Engineer: The target is S-adenosyl-L-homocysteine hydrolase from Sphingorhabdus.

Target sequence: MKKSTGGFAALAIAFSLVATPAQACWTNVEQDAARIANMNQMLMVSALRCRFGQHNFLDNYNRFIRNNNDVLSSQHHIIEGHYAKTAGHKAAFAELDKFMIGLSNYYGGGHGNPDCSKLEKLSHHLSKGRHDVESLAVLADEQVGVPRQAAQACSVNIAARR

Starting nanobody, numbered sequentially: EVQLLESGGGEVQPGGSLRLSCAASGFTISDYYMSWYRQAPGKQREWVSTIFRGGGTQYAESVKGRFTISRDNAKNTLYLQMSSLRAEDTAVYYCAKSRFPFFFNPFGEGLYWGQGTLVTVKP

Co-folded model of the target and the binder:
């Protein structure tokens, strides 16, 4: 059988392995952690901005962080765990860094430009003792909601929603 | 025993550059959020910059674009490259470690501190 000898076998274009993320949905628990991180980053950036005015709440924010450090740390570990599942354990720290820096840049860029007097009241409430995850998640949902980085919810039973 | 030893401070003219080092022992710096703080005479200590465990960085607005935080994990050493220095950058600079991503803390509570290195910017 006649066969043309192709001289181009060495020039085959190798596709780069692009790791397409698996379904990068966020569970309810992960979205609550993202809400709490979102509120915390909004408060942190705003505390730095508001400290030069009549509604300086930096001391309230520092008390909130001090009193709730374990709860906030646990929520950051949940977000890290999300990225460990979707990007692998090696990449999870870098993805968490991008998540947190993205939130800081969003609020530092003037988006959601919160009223310092409103945040003084909110931070005063938060500064009082330790809050549980459920309380923080409800408040974070009211104040800031889920950040866009975590907006894709996993499919849940929508028929059971009330 | 945990130690943080800052060095590299000195006198410099405005517009000049310095590189600060923080040699760490007793722990692995890449397991922590590592930060630089500074305290000018008569002023409250203020946050300057943080390097996150994954290598991400953040800066105070007053130093953004002029200062660069970095680390050398093999040497277990944190760095602050400072350029375009101004008189208001005159301060004692401290490095600090934290287990948590919350890098702003005006009193440094829960942070582990070095002894500091003095940077003086003089015309």
């Amino acid at each position: 059988m006649k066969k043309s000898t192709g001289g181009f076998a060495a020039l085959a274009i190798a596709f780069s392995l692009v790791a397409t993320p698996a379904q990068a949905c966020w569970t309810n628990v992960e979205q609550d952690a993202a809400r709490i991180a979102n509120m915390n980053q909004m408060l942190m950036v705003s505390a730095l901005r508001c400290r030069f005015g009549q509604h300086n709440f930096l001391d309230n924010y520092n008390r909130f962080i001090r009193n709730n450090n374990d709860v906030l740390s646990s929520q950051h570990h949940i977000i890290e765990g999300h990225y460990a599942k979707t990007a692998g354990h090696k990449a999870a720290f870098a993805e968490l860094d991008k998540f947190m820096i993205g939130l800081s840049n969003y609020y530092g860029g003037g988006h959601g430009n919160p009223d310092c007097s409103k945040l003084e009241k909110l931070s005063h409430h938060l500064s009082k003792g330790r809050h549980d995850v459920e309380s923080l998640a409800v408040l974070a949902d009211e104040q800031v909601g889920v950040p866009r980085q975590a907006a894709q919810a996993c499919s849940v039973n929508i028929a059971a929603r009330r | 025993e945990v130690q943080l030893l800052e060095s590299g401070g000195g006198e410099v003219q405005p517009g000049g550059s310095l590189r600060l080092s923080c040699a760490a022992s007793g722990f692995t710096i890449s397991d922590y959020y590592m930060s630089w703080y500074r305290q000018a005479p008569g002023k409250q200590r203020e946050w300057v910059s943080t390097i996150f465990r994954g290598g991400g960085t953040q800066y105070a607005e007053s130093v953004k674009g002029r200062f660069t935080i970095s680390r050398d994990n093999a040497k277990n050493t944190l760095y602050l490259q400072m350029s375009s220095l101004r008189a208001e950058d005159t301060a004692v600079y401290y490095c600090a470690k934290s287990r948590f991503p919350f890098f702003f803390n005006p009193f440094g509570e829960g942070l582990y501190w070095g002894q500091g290195t003095l940077v003086t910017v003089k015309p």

Analyst: Every structure and binding outcome here is predicted, not measured.

Engineer: What does G56V+F100Y do to the nanobody?

Analyst: It is predicted to weaken binding. Originally, the G56 backbone in CDR2 hydrogen-bonds to target D97, while F100 in CDR3 rests against target N69 and S73. The candidate cannot be placed reliably, so contacts don't reveal which mutation matters.

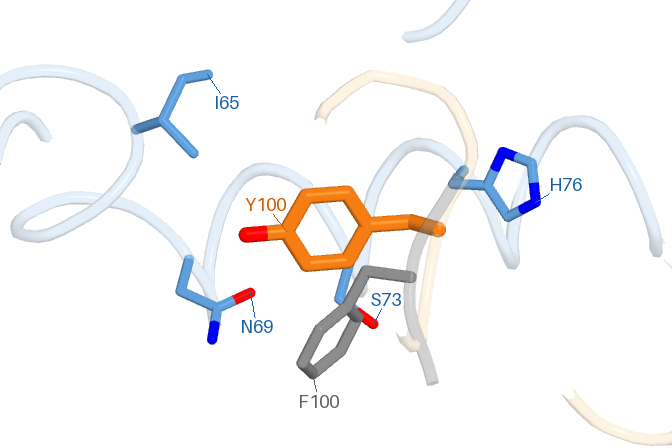
F100Y near target I65, N69, S73 and H76, with the old side chain gray, the new one orange and target residues blue. Only one of the repeated predictions is pictured each time, with dashes for its possible hydrogen bonds; the discussion ignores those that don't recur across predictions.

Engineer: And R53Y in CDR2?

Analyst: It ranks worse. Arginine forms a salt bridge with target E80 and lies against target F93. Tyrosine lacks the positive charge, a possible cause, though its pose is uncertain.

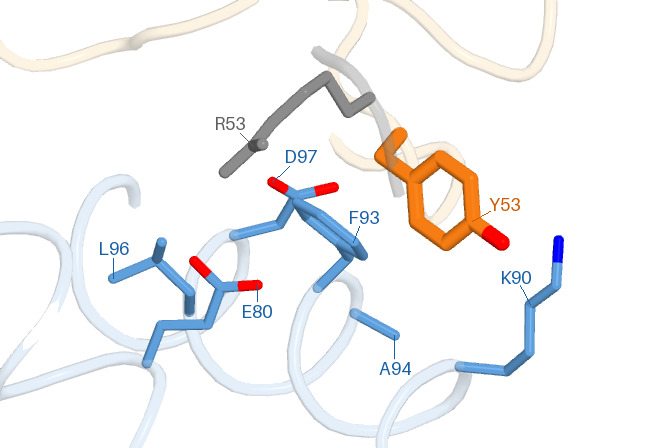
R53Y with target E80, F93 and D97.

Engineer: What about Q58I, in the same loop?

Analyst: A predicted gain, and it becomes the working design. Both side chains contact target I101, but nonpolar isoleucine probably suits that hydrophobic neighbor better. The pose also shifts: binder F107 replaces F104 against target L48, and binder F103 reaches target L72.

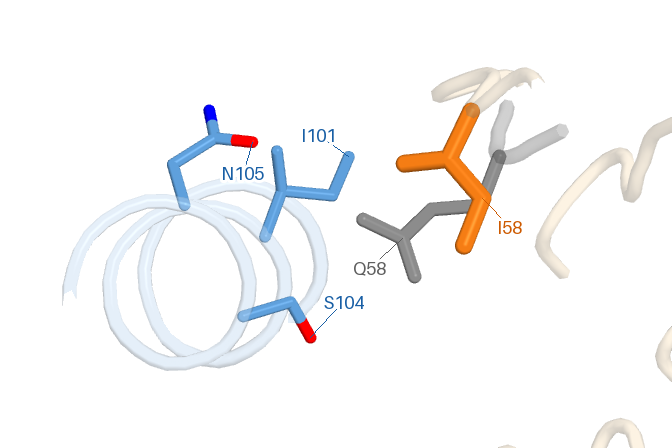
Q58I beside target I101, S104 and N105.

Engineer: How does N105H in CDR3 fare?

Analyst: Predicted binding is essentially unchanged, so asparagine stays. It skims target Y61, N62 and I65, while histidine only grazes I65. Neither seems to contribute much.

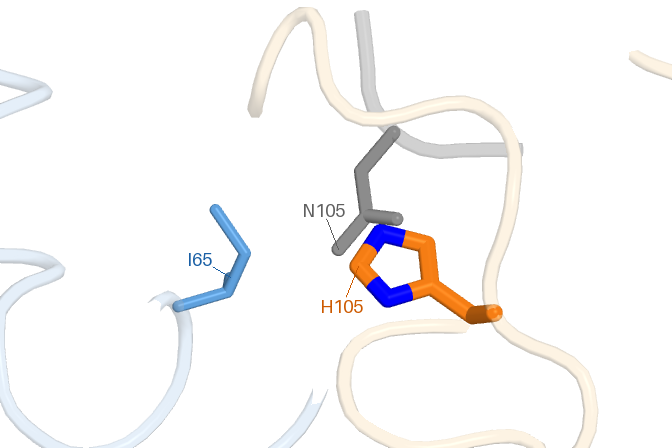
N105H near target I65, with the old binder overlaid on the new pose.

Engineer: And F100N?

Analyst: This candidate is predicted to bind more tightly and is carried forward. Phenylalanine leans against target I65 and N69, whereas asparagine hydrogen-bonds to target N69 and S73. A small amide plausibly matches this polar stretch of helix better than a ring.

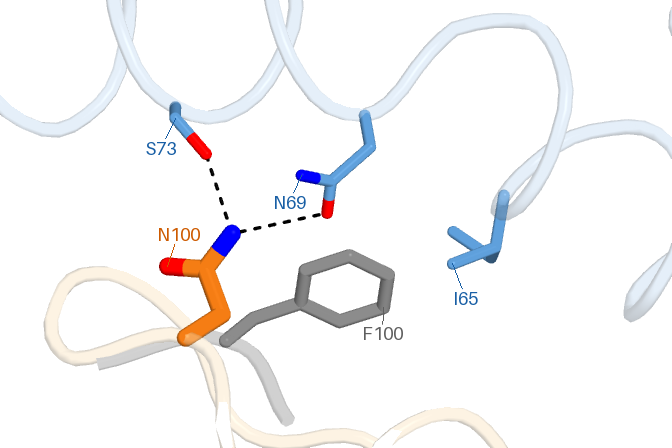
F100N with target I65, N69 and S73.

Engineer: What happens with G56S?

Analyst: It ranks about level and isn't kept. Serine preserves the backbone hydrogen bond to target D97 and adds a side-chain bond and packing there. The cost of stripping water from these polar groups may offset the benefit.

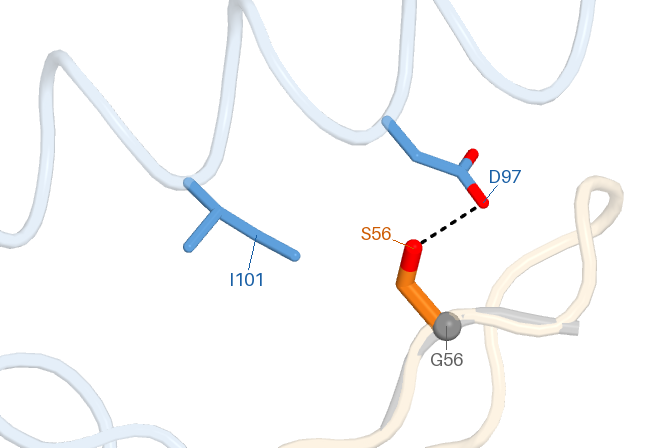
G56S near target D97 and I101, with the old binder overlaid on the new pose.

Engineer: What about F52V+N100L, one mutation in each of these loops?

Analyst: The predicted loss is large. In the working design, F52 lies against target D97 and I101, and N100 makes its hydrogen bonds. Valine offers less surface, and leucine's side chain cannot hydrogen-bond. Either could matter, but there is no dependable pose to judge from.

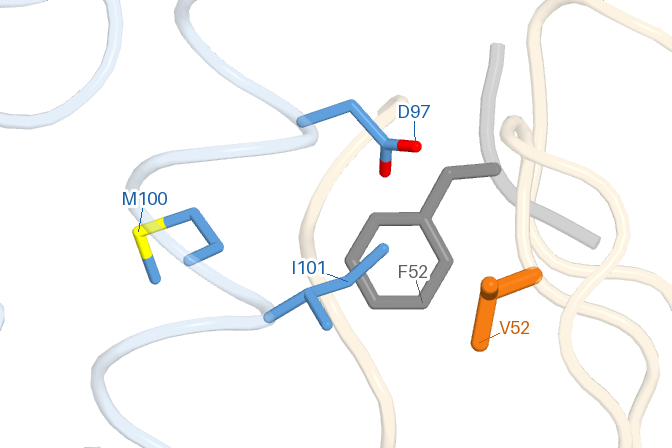
F52V beside target D97, M100 and I101.

Engineer: And F52Y+N100L?

Analyst: That also ranks far worse. Tyrosine retains the contacts with target D97 and I101, while leucine touches target N69 but forfeits the hydrogen bonds to N69 and S73. Suspicion falls on the shared N100L, though neither candidate isolates it.

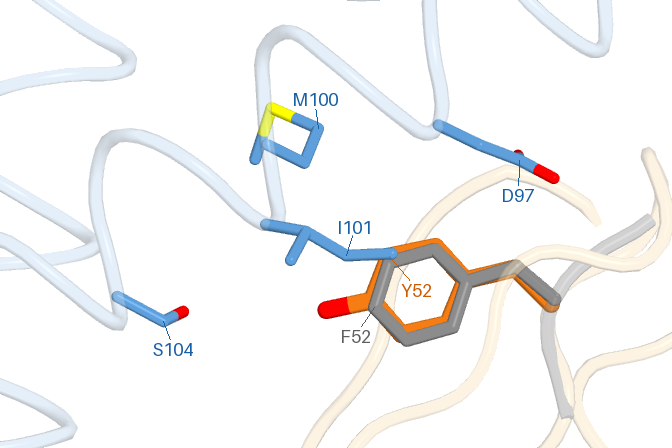
F52Y beside target D97, M100, I101 and S104.

Engineer: What does N105F do?

Analyst: Its predicted effect is negative. The ring settles against target Y61 and N62, which asparagine only brushes, but the pose moves. Binder F102 leaves target S73 and H77, and binder F103 leaves target L72. The contacts gained apparently don't compensate.

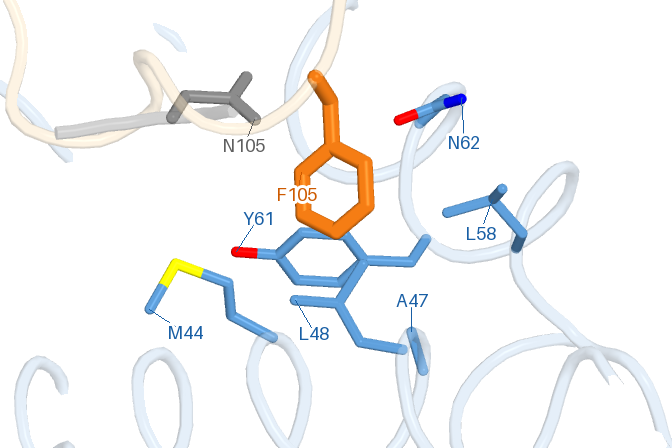
N105F near target Y61 and N62, with the old binder overlaid on the new pose.

Engineer: How about R99K+F102D in CDR3?

Analyst: The pair is predicted to strengthen binding and joins the working design. Neither residue at binder position 99 steadily touches the target. Aspartate keeps phenylalanine's contacts with target S73 and H77 and adds hydrogen bonds to both. That may explain the gain, though the mutations aren't separated. Meanwhile, binder R53 loses its salt bridge to target E80.

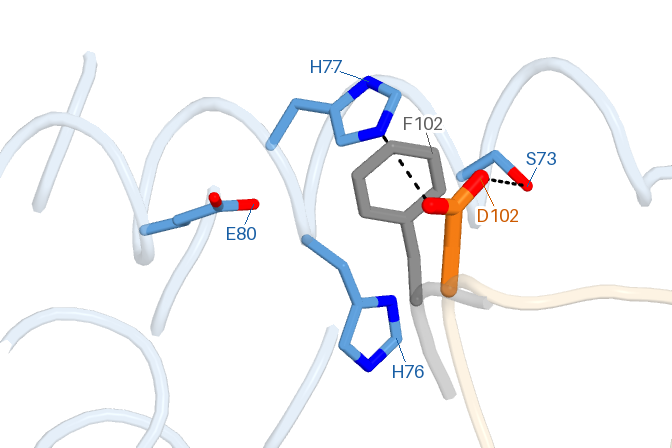
F102D with target S73, H76, H77 and E80.

Engineer: And G56S+G110L?

Analyst: It ranks better, so both are kept. Serine again adds a hydrogen bond to target D97. In CDR3, leucine reaches target I65 and N69, where glycine has no steady contact. Since G56S alone is neutral in an earlier design, leucine's added packing is the likelier contributor. Binder R53 also regains its bridge to target E80, although binder D102 now sits near that same negative charge.

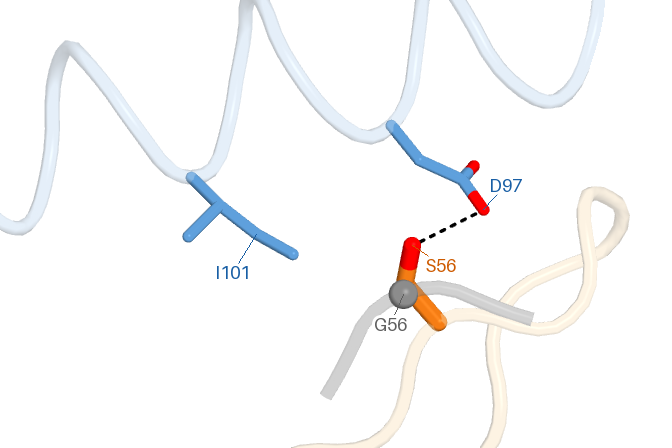
G56S beside target D97 and I101.

Engineer: What about R53F?

Analyst: It is predicted to bind far more weakly. Arginine contacts target E80 and F93, while the phenylalanine candidate has no trustworthy placement. As with tyrosine, a rigid, neutral ring seems a poor substitute for a flexible, positive side chain.

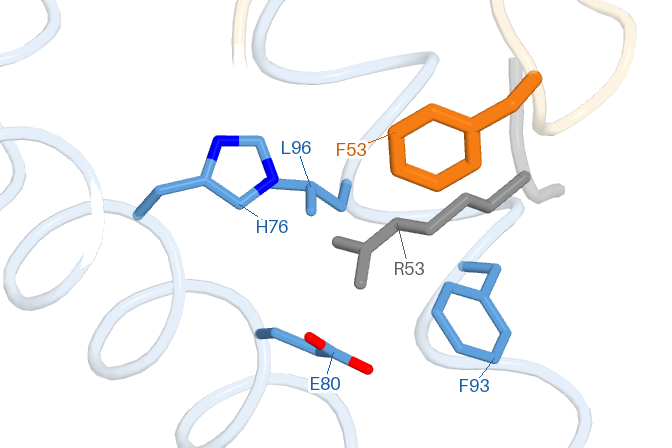
R53F near target H76, E80, F93 and L96.

Engineer: And R53H+D102F?

Analyst: A predicted loss. Histidine stays against target F93 but drops the salt bridge to target E80. Phenylalanine contacts target H76, H77 and F93 but lacks the backbone hydrogen bond that D102 makes with H76. Either lost polar interaction could be responsible.

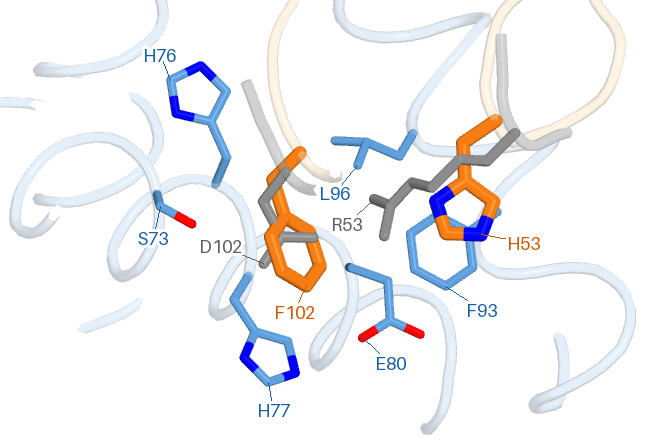
R53H+D102F with target H76, H77, E80 and F93.

Engineer: How does F107S in CDR3 fare?

Analyst: The predicted effect is strongly negative. Phenylalanine fills a hydrophobic patch formed by target M44, A47, L48, L58 and Y61. Serine trades that for a hydrogen bond to target N62, probably leaving the patch poorly covered.

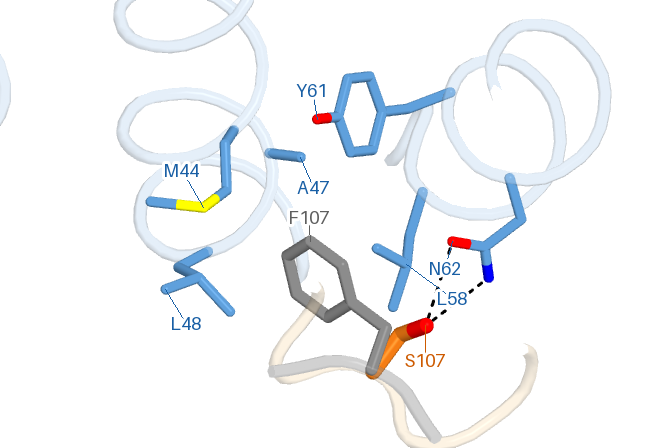
F107S among target M44, A47, L48, L58, Y61 and N62.

Engineer: What about G55Y+F107L?

Analyst: It ranks much worse. In CDR2, tyrosine loses glycine's backbone hydrogen bond to target D97. Leucine still reaches target L48, L58 and Y61, but not M44 or A47. Both loops give something up, so the blame can't be assigned.

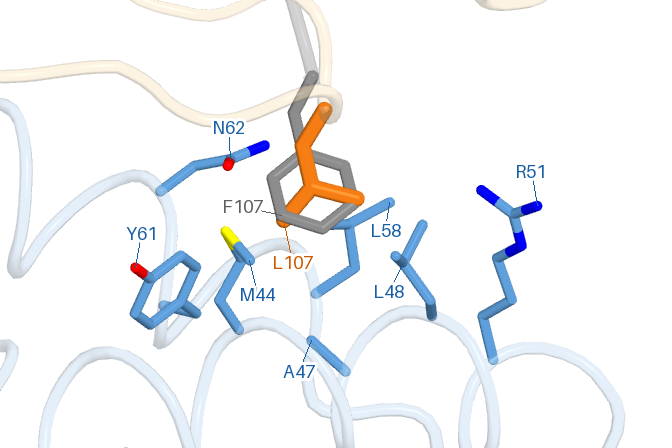
F107L among target M44, A47, L48, L58 and Y61.

Engineer: And F52Y+F107G?

Analyst: This pair is predicted to weaken binding sharply, and its pose is unresolved. Glycine removes the ring covering the target's hydrophobic patch, consistent with the F107S result. Tyrosine's added hydroxyl, at the position facing target D97 and I101, may also matter.

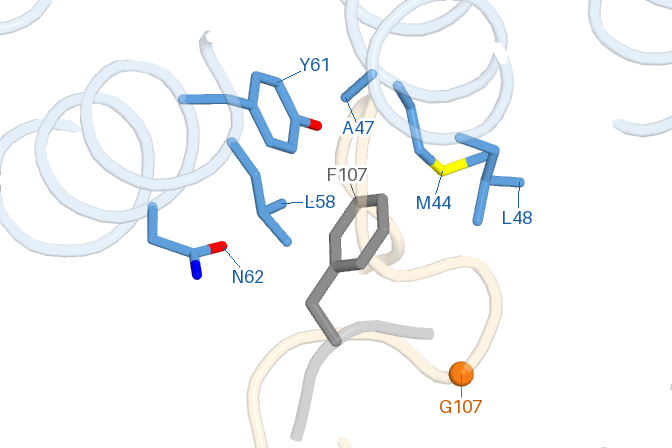
F107G overlaid on the earlier design's pose, near target M44, L48, L58 and Y61.

Engineer: What does G54V+N105W do?

Analyst: It brings a large predicted loss. Tryptophan extends asparagine's contact with target I65 to Y61 and N62, and valine meets target F93 and A94. However, binder positions 54, 55 and 56 all lose their backbone hydrogen bonds to target D97. Added bulk at either site may dislodge that CDR2 turn.

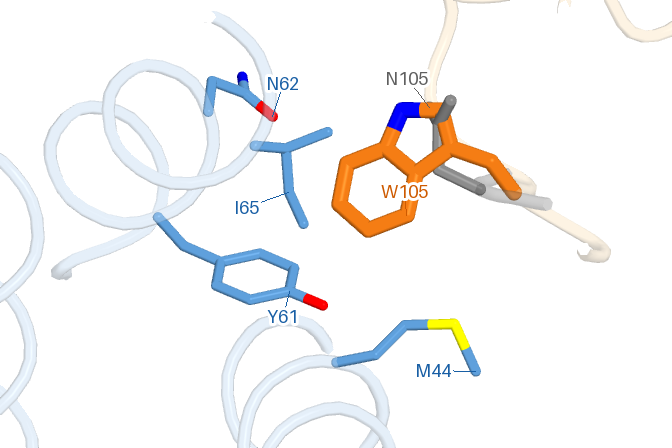
N105W beside target M44, Y61, N62 and I65.

Engineer: Which design ranks best overall?

Analyst: The one carrying G56S+Q58I+R99K+F100N+F102D+G110L. It ranks far above the start, with a confidently predicted interface.

Its sequence: EVQLLESGGGEVQPGGSLRLSCAASGFTISDYYMSWYRQAPGKQREWVSTIFRGGSTIYAESVKGRFTISRDNAKNTLYLQMSSLRAEDTAVYYCAKSKNPDFFNPFGELLYWGQGTLVTVKP

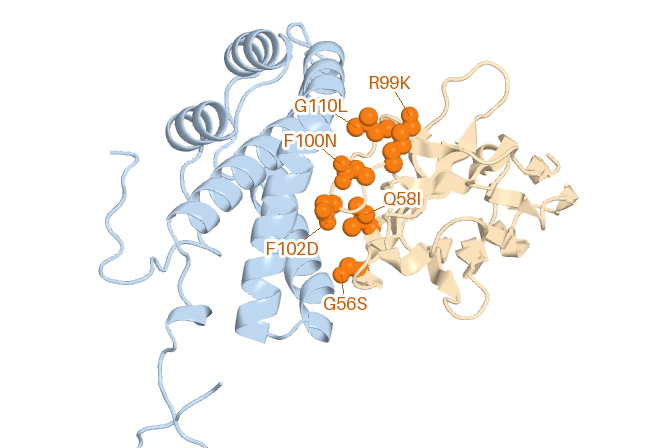
The final complex, with the target pale blue, the binder pale orange and side chains that differ from the start as orange spheres.

Engineer: So what does this target want from a binder?

Analyst: In CDR3, the predictions favor a large hydrophobic side chain at 107, with phenylalanine covering the target patch around M44, L48 and Y61. They favor small polar residues at 100 and 102, facing target N69, S73 and H77, although N100 ends up touching S73 without its earlier hydrogen bonds. Leucine at 110 probably helps by covering target I65. Binder F103, F104 and P106 add nonpolar contacts, and binder E109 forms a salt bridge with target R66.

In CDR2, they favor F52 and I58 against target I101, arginine at 53 near target E80 and F93, and a compact G54, G55, S56 turn offering its backbone to target D97.

They disfavor rings at binder position 53, shrinking F107, and probably bulk in the turn or large aromatics at 105. Extra contacts alone don't ensure a predicted gain, especially when they displace existing ones.